# Designing a minibinder against a PadR domain

The target is a transcription regulator PadR N-terminal domain-containing protein from Gemmatimonadota: MTDLRLRDFEELVLLSVRLEGDDACGVTIQQVLDLEAGRAVSLGAIYTALDRLARKGLVESWLGEPTPVRGGRRKRHYRITRAGLELLTEVRRTRDRMWHKAGPTGVKQEATR

The starting binder has 71 residues: DYYYYANFLDDEDIELFLEYLSEMRRQGVRPSRESFLRFLRARRGGRSEERIQLLADFAQQALEEDEELEQ

Computed backbone of the complex, before any changes:
């Protein structure tokens, strides 16, 4: 547990997997990163990060059903594991605590840099 | 939008890349363009040399982008 570090991009990918649920695959994760995080990221980098998350036990994957389209291939799907969800929850709890100690929202903002 | 590279990779290519990453992890070998080329050439697939080089370019870009994102 204490040896697991969740890097910033890995956190966004893991959040995207959680958000998409049963629909999580490289393409849907890419769309979520673009739409929700403003991150234009290649599929290659996403799959590389997913492989790392899987190695850390934070996601699992399986091959979905073949598509009904001629020549359809099985697409790899991902889901967050219990360990992944616990790590995200811990990260969020820490950040929420720090935001709360900083006081009411909207009073002072960090410069956009 | 003119994305030739986005139309090059099908689901089979992605699975091949993921299989490669898994094998490198099992062996404790650092992924690289050159090791992916060796992986591709060791497999029976009927892929042209042009296709093999394009897949290696994809892997190189993926690995470089991933490293940059992790900084």
């Amino acid at each position: 547990m204490t040896d697991l570090r969740l890097r910033d991009f890995e956190e966004l990918v893991l959040l995207s997997v959680r958000l998409e649920g049963d629909d999580a695959c490289g393409v849907t994760i890419q769309q979520v990163l673009d739409l929700e995080a403003g991150r234009a990221v290649s599929l290659g980098a996403i799959y590389t990060a997913l492989d790392r998350l899987a190695r850390k036990g934070l996601v699992e994957s399986w091959l979905g059903e073949p598509t009904p389209v001629r020549g359809g291939r099985r697409k790899r799907h991902y889901r967050i594991t219990r360990a992944g969800l616990e790590l995200l929850t811990e990260v969020r709890r820490t950040r929420d605590r720090m935001w709360h100690k900083a006081g009411p929202t909207g009073v002072k903002q960090e410069a956009t840099r | 939008d003119y994305y030739y590279y986005a139309n090059f990779l099908d689901d089979e290519d992605i699975e091949l890349f993921l299989e490669y990453l898994s094998e490198m992890r099992r062996q404790g070998v650092r992924p690289s363009r050159e090791s992916f080329l060796r992986f591709l050439r060791a497999r029976r697939g009927g892929r042209s040399e042009e296709r093999i080089q394009l897949l290696a370019d994809f892997a190189q870009q993926a690995l470089e982008e991933d490293e940059e994102l992790e900084q």

The site centres on a helical stretch of the target that includes G44, Y47 and T48, flanked by positive residues such as R7, R52, R55 and R76. The binder meets it with its second and fourth helices. Every structure and outcome here comes from a prediction model, and no binding has been measured. Each round mutates the binder's running best and is compared with it.

## Round 1

Q: On the fourth helix, binder L63 grazes target T48, while binder D66 rests against T48 and forms a salt bridge with target R52. If you tried L63R with D66N, what outcome would you anticipate?

A: A predicted decline in binding. The new arginine finds no steady partner. The asparagine keeps T48 and hydrogen-bonds to the target's A45 backbone, but the salt bridge is gone. That loss may matter, though the two mutations cannot be separated.

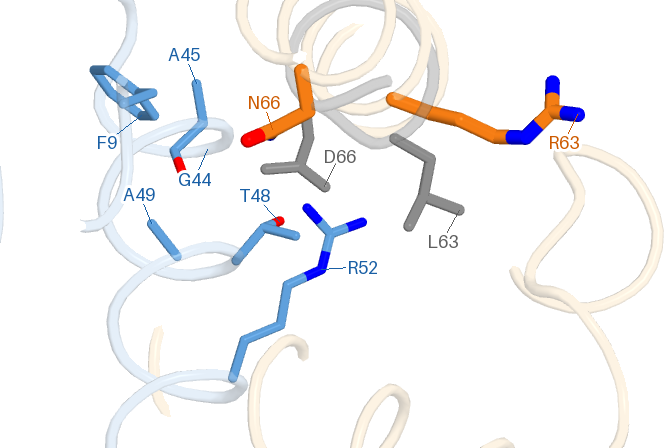
D66N and L63R near target A45, T48 and R52, with old side chains gray, new ones orange and target residues blue. Throughout, dashed lines are the polar contacts of just the one model drawn; the text counts only contacts that most of the models share.

## Round 2

Q: Near the binder's C-terminus, E70 lies against target R7 and R52, pairing with both charges but sitting close to target E10. In what direction, if any, would E70A move predicted binding?

A: Downward. Alanine reaches only R7. Any relief from repulsion with E10 seems too small to repay the lost packing and salt bridges.

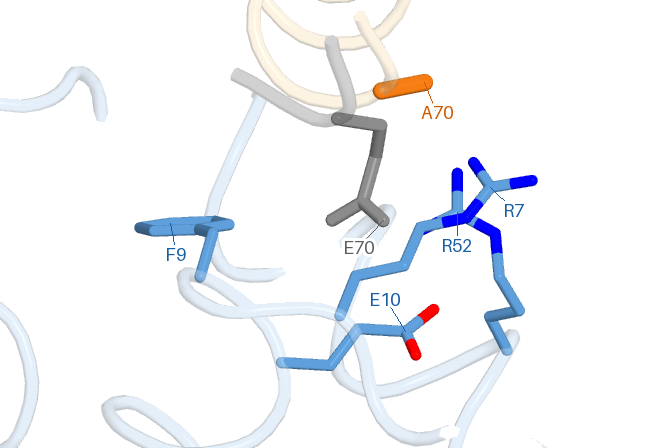
E70A beside target R7, E10 and R52.

## Round 3

Q: Binder E70 still sits among target R7, E10 and R52. Would you rate E70M as positive, negative or null for predicted affinity?

A: Positive, most likely, and it becomes the running best. Methionine packs against all three, and its backbone hydrogen-bonds to R7. Taken with the alanine result, this suggests that a long neutral side chain suits this patch of mixed charges, covering it without repelling E10.

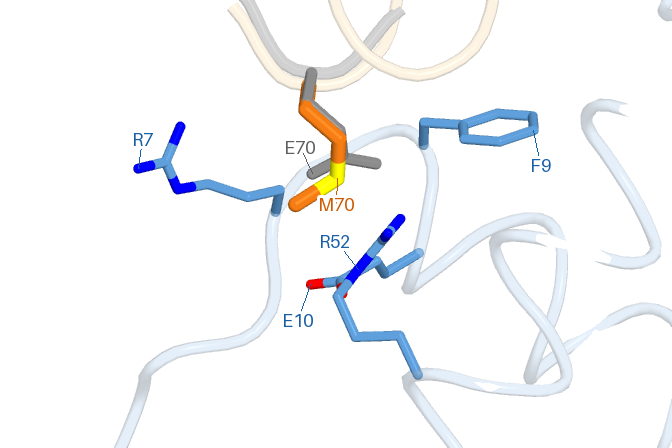
E70M beside target R7, E10 and R52.

## Round 4

Q: Binder L69, late in the fourth helix, leans on target F9. What is your verdict on L69N: a help, a hindrance or neither?

A: Neither, really, in the prediction, so the leucine stays. Asparagine keeps the F9 contact and adds a hydrogen bond to target R39. The polar gain may offset a less hydrophobic fit.

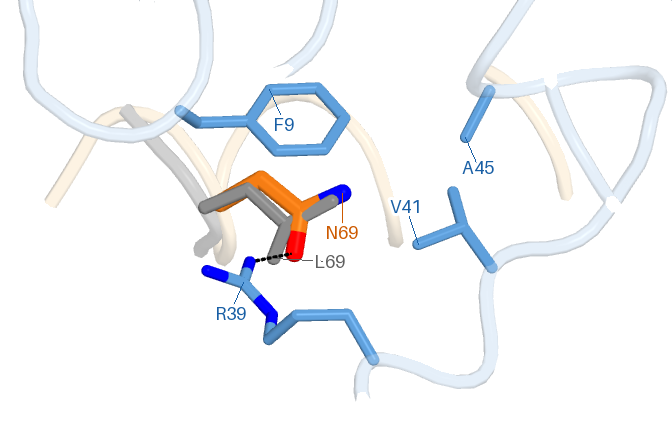
L69N near target F9 and R39.

## Round 5

Q: Binder R25, on the second helix, forms a salt bridge with target D51 but presses against positive target R52 and R55. Binder E67 has no steady target contact. Does R25H with E67R make the binder stick better?

A: Yes, predicted binding improves, and both mutations join the running best. Histidine keeps the R55 packing, while the new arginine has no steady partner. Elsewhere, binder D11 switches its salt bridge from target R70 to K75. A mostly neutral histidine plausibly eases repulsion, although neither mutation is tested alone.

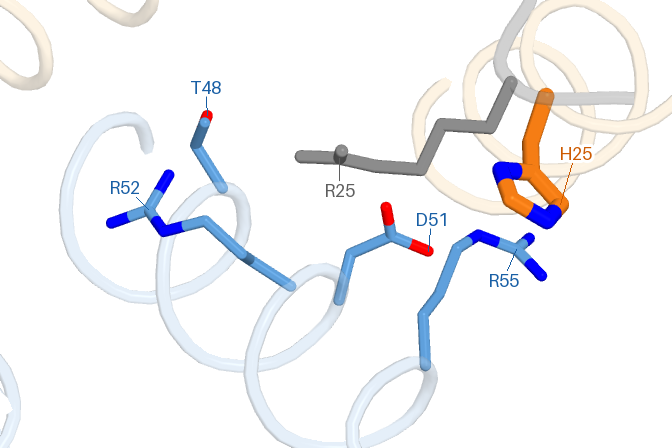
R25H near target D51, R52 and R55.

## Round 6

Q: Binder E15, on the second helix, lies against target L63 and R76 and pairs with the arginine's charge. Binder L69 touches target F9. What consequence do you predict for E15D with L69N?

A: Probably weaker engagement, so neither is kept. Aspartate retains the salt bridge but loses the packing, while asparagine still touches F9. Since L69N alone made little predicted difference earlier, the shorter acid is the likelier cause.

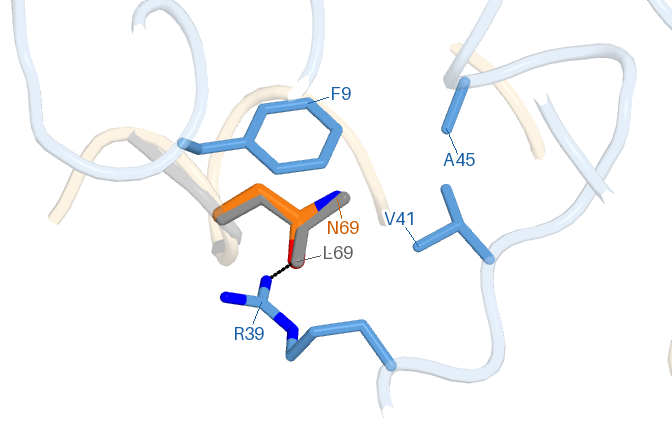
L69N near target F9, R39 and V41.

## Round 7

Q: Binder A6, in the first helix, brushes target L43, and binder D66 contacts target T48 and R52. If you tried A6G with D66P, what would you anticipate?

A: A steep predicted decline, with no reliable bound arrangement from which to read contacts. Proline lacks a backbone amide hydrogen and glycine adds flexibility, so either could unsettle its helix.

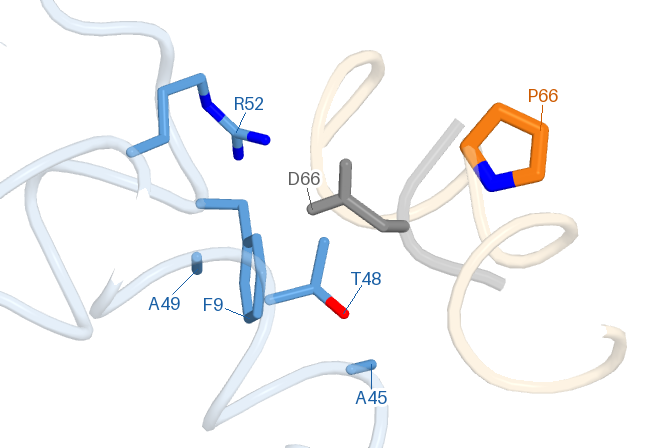
D66P laid onto the earlier design's pose, near target A45, T48 and R52.

## Round 8

Q: Binder D57, on the fourth helix, makes no lasting contact with the target. Which way, if any, would D57A move predicted binding?

A: It stays put, and the mutation is not adopted. Alanine also lies clear of the target, which probably explains the indifference. Contacts from binder Y3 to target Q30 and binder E12 to target R73 lapse without apparent cost.

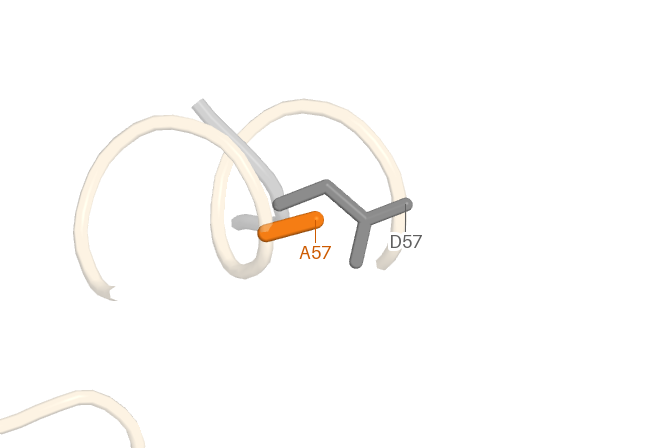
D57A, with no target residue close enough to draw.

## Round 9

Q: On the second helix, binder E12 touches target R73, and binder E15 contacts target L63 and R76. Is E12G with E15Q positive, negative or null for predicted affinity?

A: Negative, most likely. Glycine only skims R73, and glutamine replaces the packing and salt bridge with a hydrogen bond to R76. Together with round 6, this hints that binder position 15 needs both length and charge, though glycine may also weaken the helix.

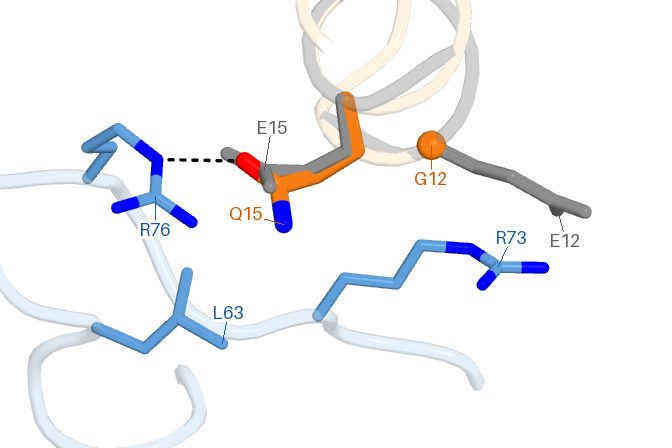
E15Q and E12G near target L63, R73 and R76.

## Round 10

Q: Binder A62, on the fourth helix, sits against target G44. Would you call A62D a help, a hindrance or neither?

A: A major hindrance, by prediction, and the model cannot place the binder with confidence. Glycine has no side chain, so the binder approaches the target's backbone closely here. A larger, charged group probably has neither room nor enough access to water.

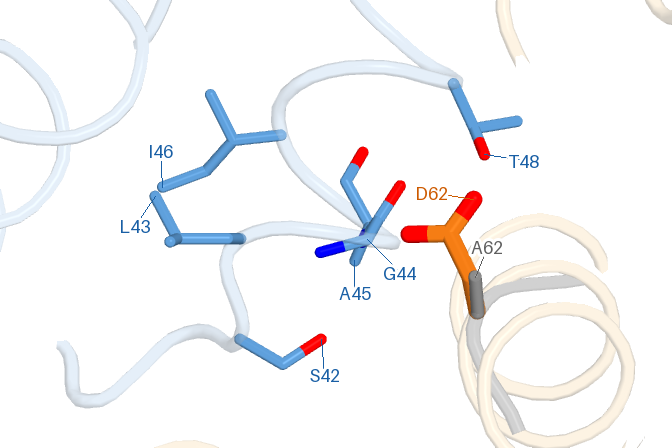
A62D laid onto the earlier design's pose, near target S42, G44, A45 and T48.

## Round 11

Q: On the second helix, binder L18 rests on target Y47 and binder H25 on target R55. Does L18I with H25K improve binding?

A: No, predicted binding is far worse. Isoleucine still meets Y47, while lysine puts a positive charge back beside R55. Renewed repulsion would fit round 5, but isoleucine's branching near the backbone could contribute too.

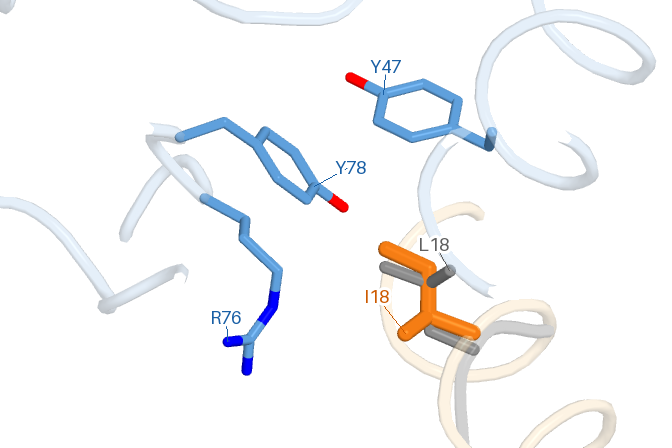
L18I near target Y47, R76 and Y78.

## Round 12

Q: Binder L18 contacts target Y47, while binder D66 contacts target T48 and R52. What do you predict for L18M with D66P?

A: Probably much weaker engagement, and no dependable complex emerges. D66P is shared with round 7, making helix disruption by proline the leading suspect. Methionine's own effect remains unknown.

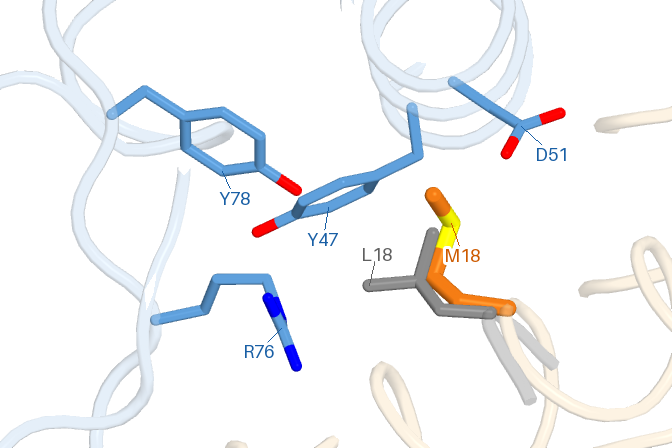
L18M near target Y47, D51 and R76.

## Round 13

Q: In the N-terminal loop, binder Y2 touches target A40 and V41, and its backbone hydrogen-bonds to target Q30. On the fourth helix, binder E65 packs against target S42 and A45, hydrogen-bonding to the serine's side chain and backbone. What would you anticipate from Y2W with E65I?

A: A large predicted decline. Tryptophan finds no steady contact, and isoleucine keeps only A45, having no polar side-chain atoms to offer S42. Either loss could be responsible.

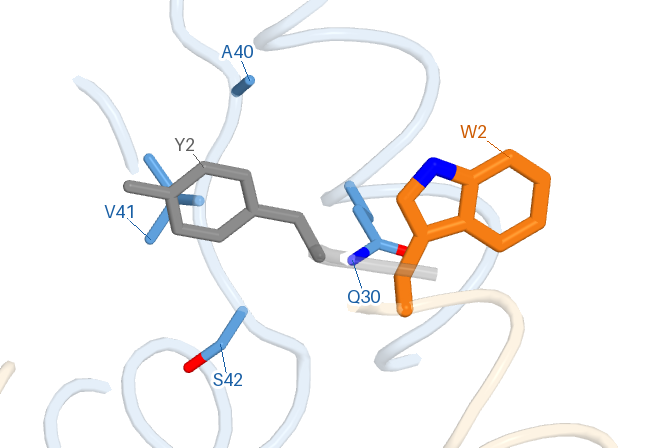
Y2W near target Q30, A40, V41 and S42.

## Round 14

Q: Binder Y3, in the same loop, lies against target Q30, while binder E68 has no steady partner on the target. In what direction, if any, would Y3D with E68R move predicted binding?

A: Upward, and the pair enters the running best. Aspartate hydrogen-bonds to target Q30 and the L43 backbone, and packs against S42. A short hydrogen-bond acceptor seems well suited to this polar spot. The arginine makes no lasting contact, though an indirect contribution is possible.

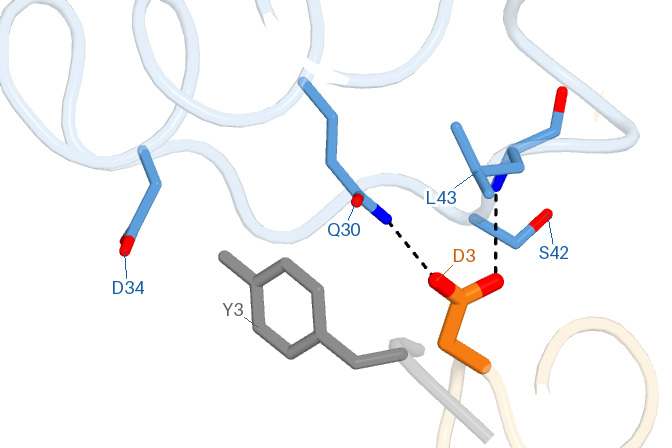
Y3D near target Q30, S42 and L43.

## Round 15

Q: Binder A62 meets target G44, and binder L69 meets target F9. Would you rate A62G with L69E as positive, negative or null for predicted affinity?

A: Null, most likely, and the running best is unchanged. Glycine lightly touches target S42, G44, A45 and T48. Glutamate keeps F9, adds target V41 and forms a salt bridge with target R39. Both may be tolerated, or a gain at one may cancel a loss at the other.

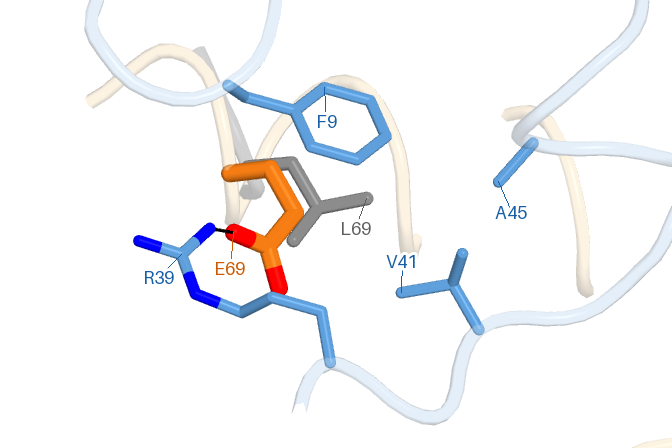
L69E near target F9, R39 and V41.

## Round 16

Q: Binder D3 contacts target Q30, S42 and L43, and binder D66 contacts target T48 and R52. What is your verdict on D3L with D66T?

A: A severe hindrance to predicted binding. Leucine makes no steady contact, and threonine keeps T48 but loses R52. Giving up both the loop's hydrogen bonds and a salt bridge probably explains the drop, in unknown proportions.

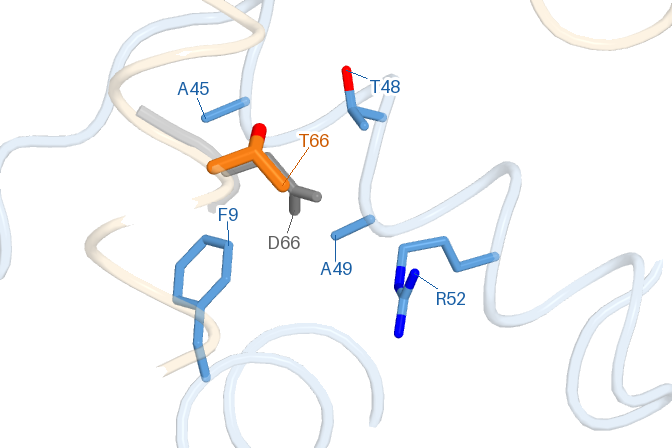
D66T near target A45, T48 and R52.

## Round 17

Q: Binder L21, on the second helix, lies against target D51, and binder E65 hydrogen-bonds to target S42. Does L21I with E65I make the binder stick better?

A: No, it is predicted to bind far worse, and its placement becomes uncertain. E65I also appears in round 13, which points toward the S42 hydrogen bonds as important without clearing L21I.

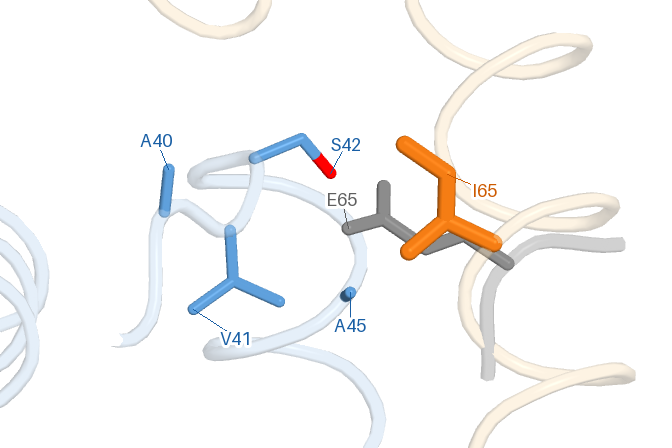
E65I near target V41, S42 and A45.

## Round 18

Q: On the second helix, binder D11 only brushes target R73, R74 and K75, while binder L21 rests on target D51. What consequence do you predict for D11E with L21N?

A: Probably weaker engagement, so neither is kept. Glutamate packs against K75, but asparagine makes only glancing contact with target T48, D51 and R55. Losing leucine's packing is a plausible cause, though it is not isolated.

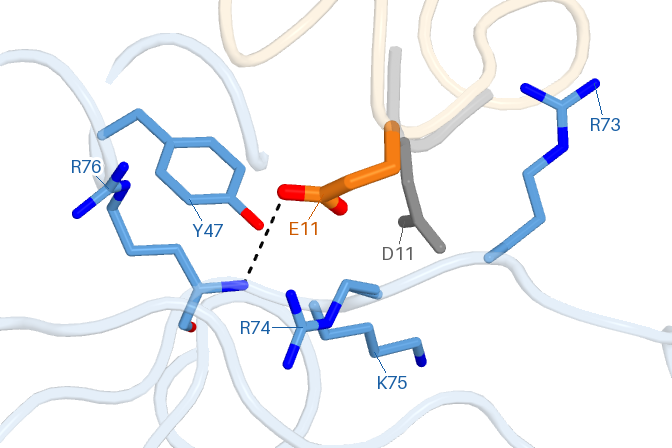
D11E near target R73, R74 and K75.

## What this target wants

The best design overall comes from round 14 and carries Y3D, R25H, E67R, E68R and E70M: DYDYYANFLDDEDIELFLEYLSEMHRQGVRPSRESFLRFLRARRGGRSEERIQLLADFAQQALEEDRRLMQ

Its interface is confidently modelled, and it is predicted to bind far better than the starting design.

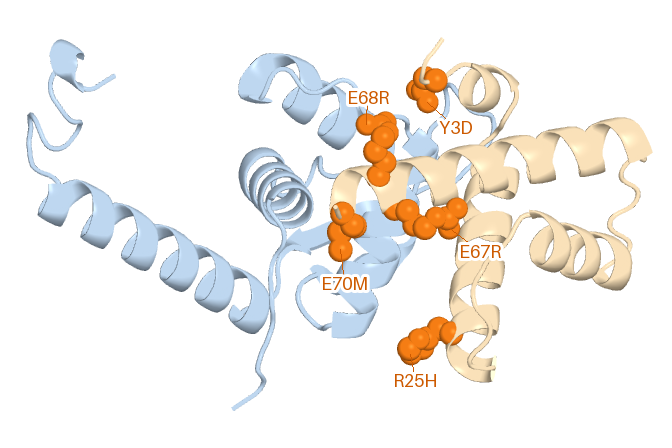
The whole final complex, with the target pale blue, the binder pale orange and side chains that differ from the start as orange spheres.

The predictions favor a close fit at the centre, with a small residue at binder position 62 against target G44. Binder F58 also covers G44, and binder I14 and L18 supply hydrophobic packing on target Y47.

Around that centre, they favor acids with specific partners: binder D3 for target Q30 and the L43 backbone, binder E15 for target R76, binder E65 for target S42, and binder D66 for target R52. Binder Y2 and L21 also appear worth keeping. Most of this evidence comes from paired mutations, so the individual contributions are inferred.

At the edges, the predictions favor long, neutral methionine at binder position 70 among target R7, E10 and R52, and histidine at binder position 25 beside target R55. Binder positions 57 and 69 look more forgiving.

They argue against aspartate at binder position 62, proline at 66, alanine at 70, a positive charge facing target R55, and hydrophobic replacements for the hydrogen-bonding acids at binder positions 3 and 65.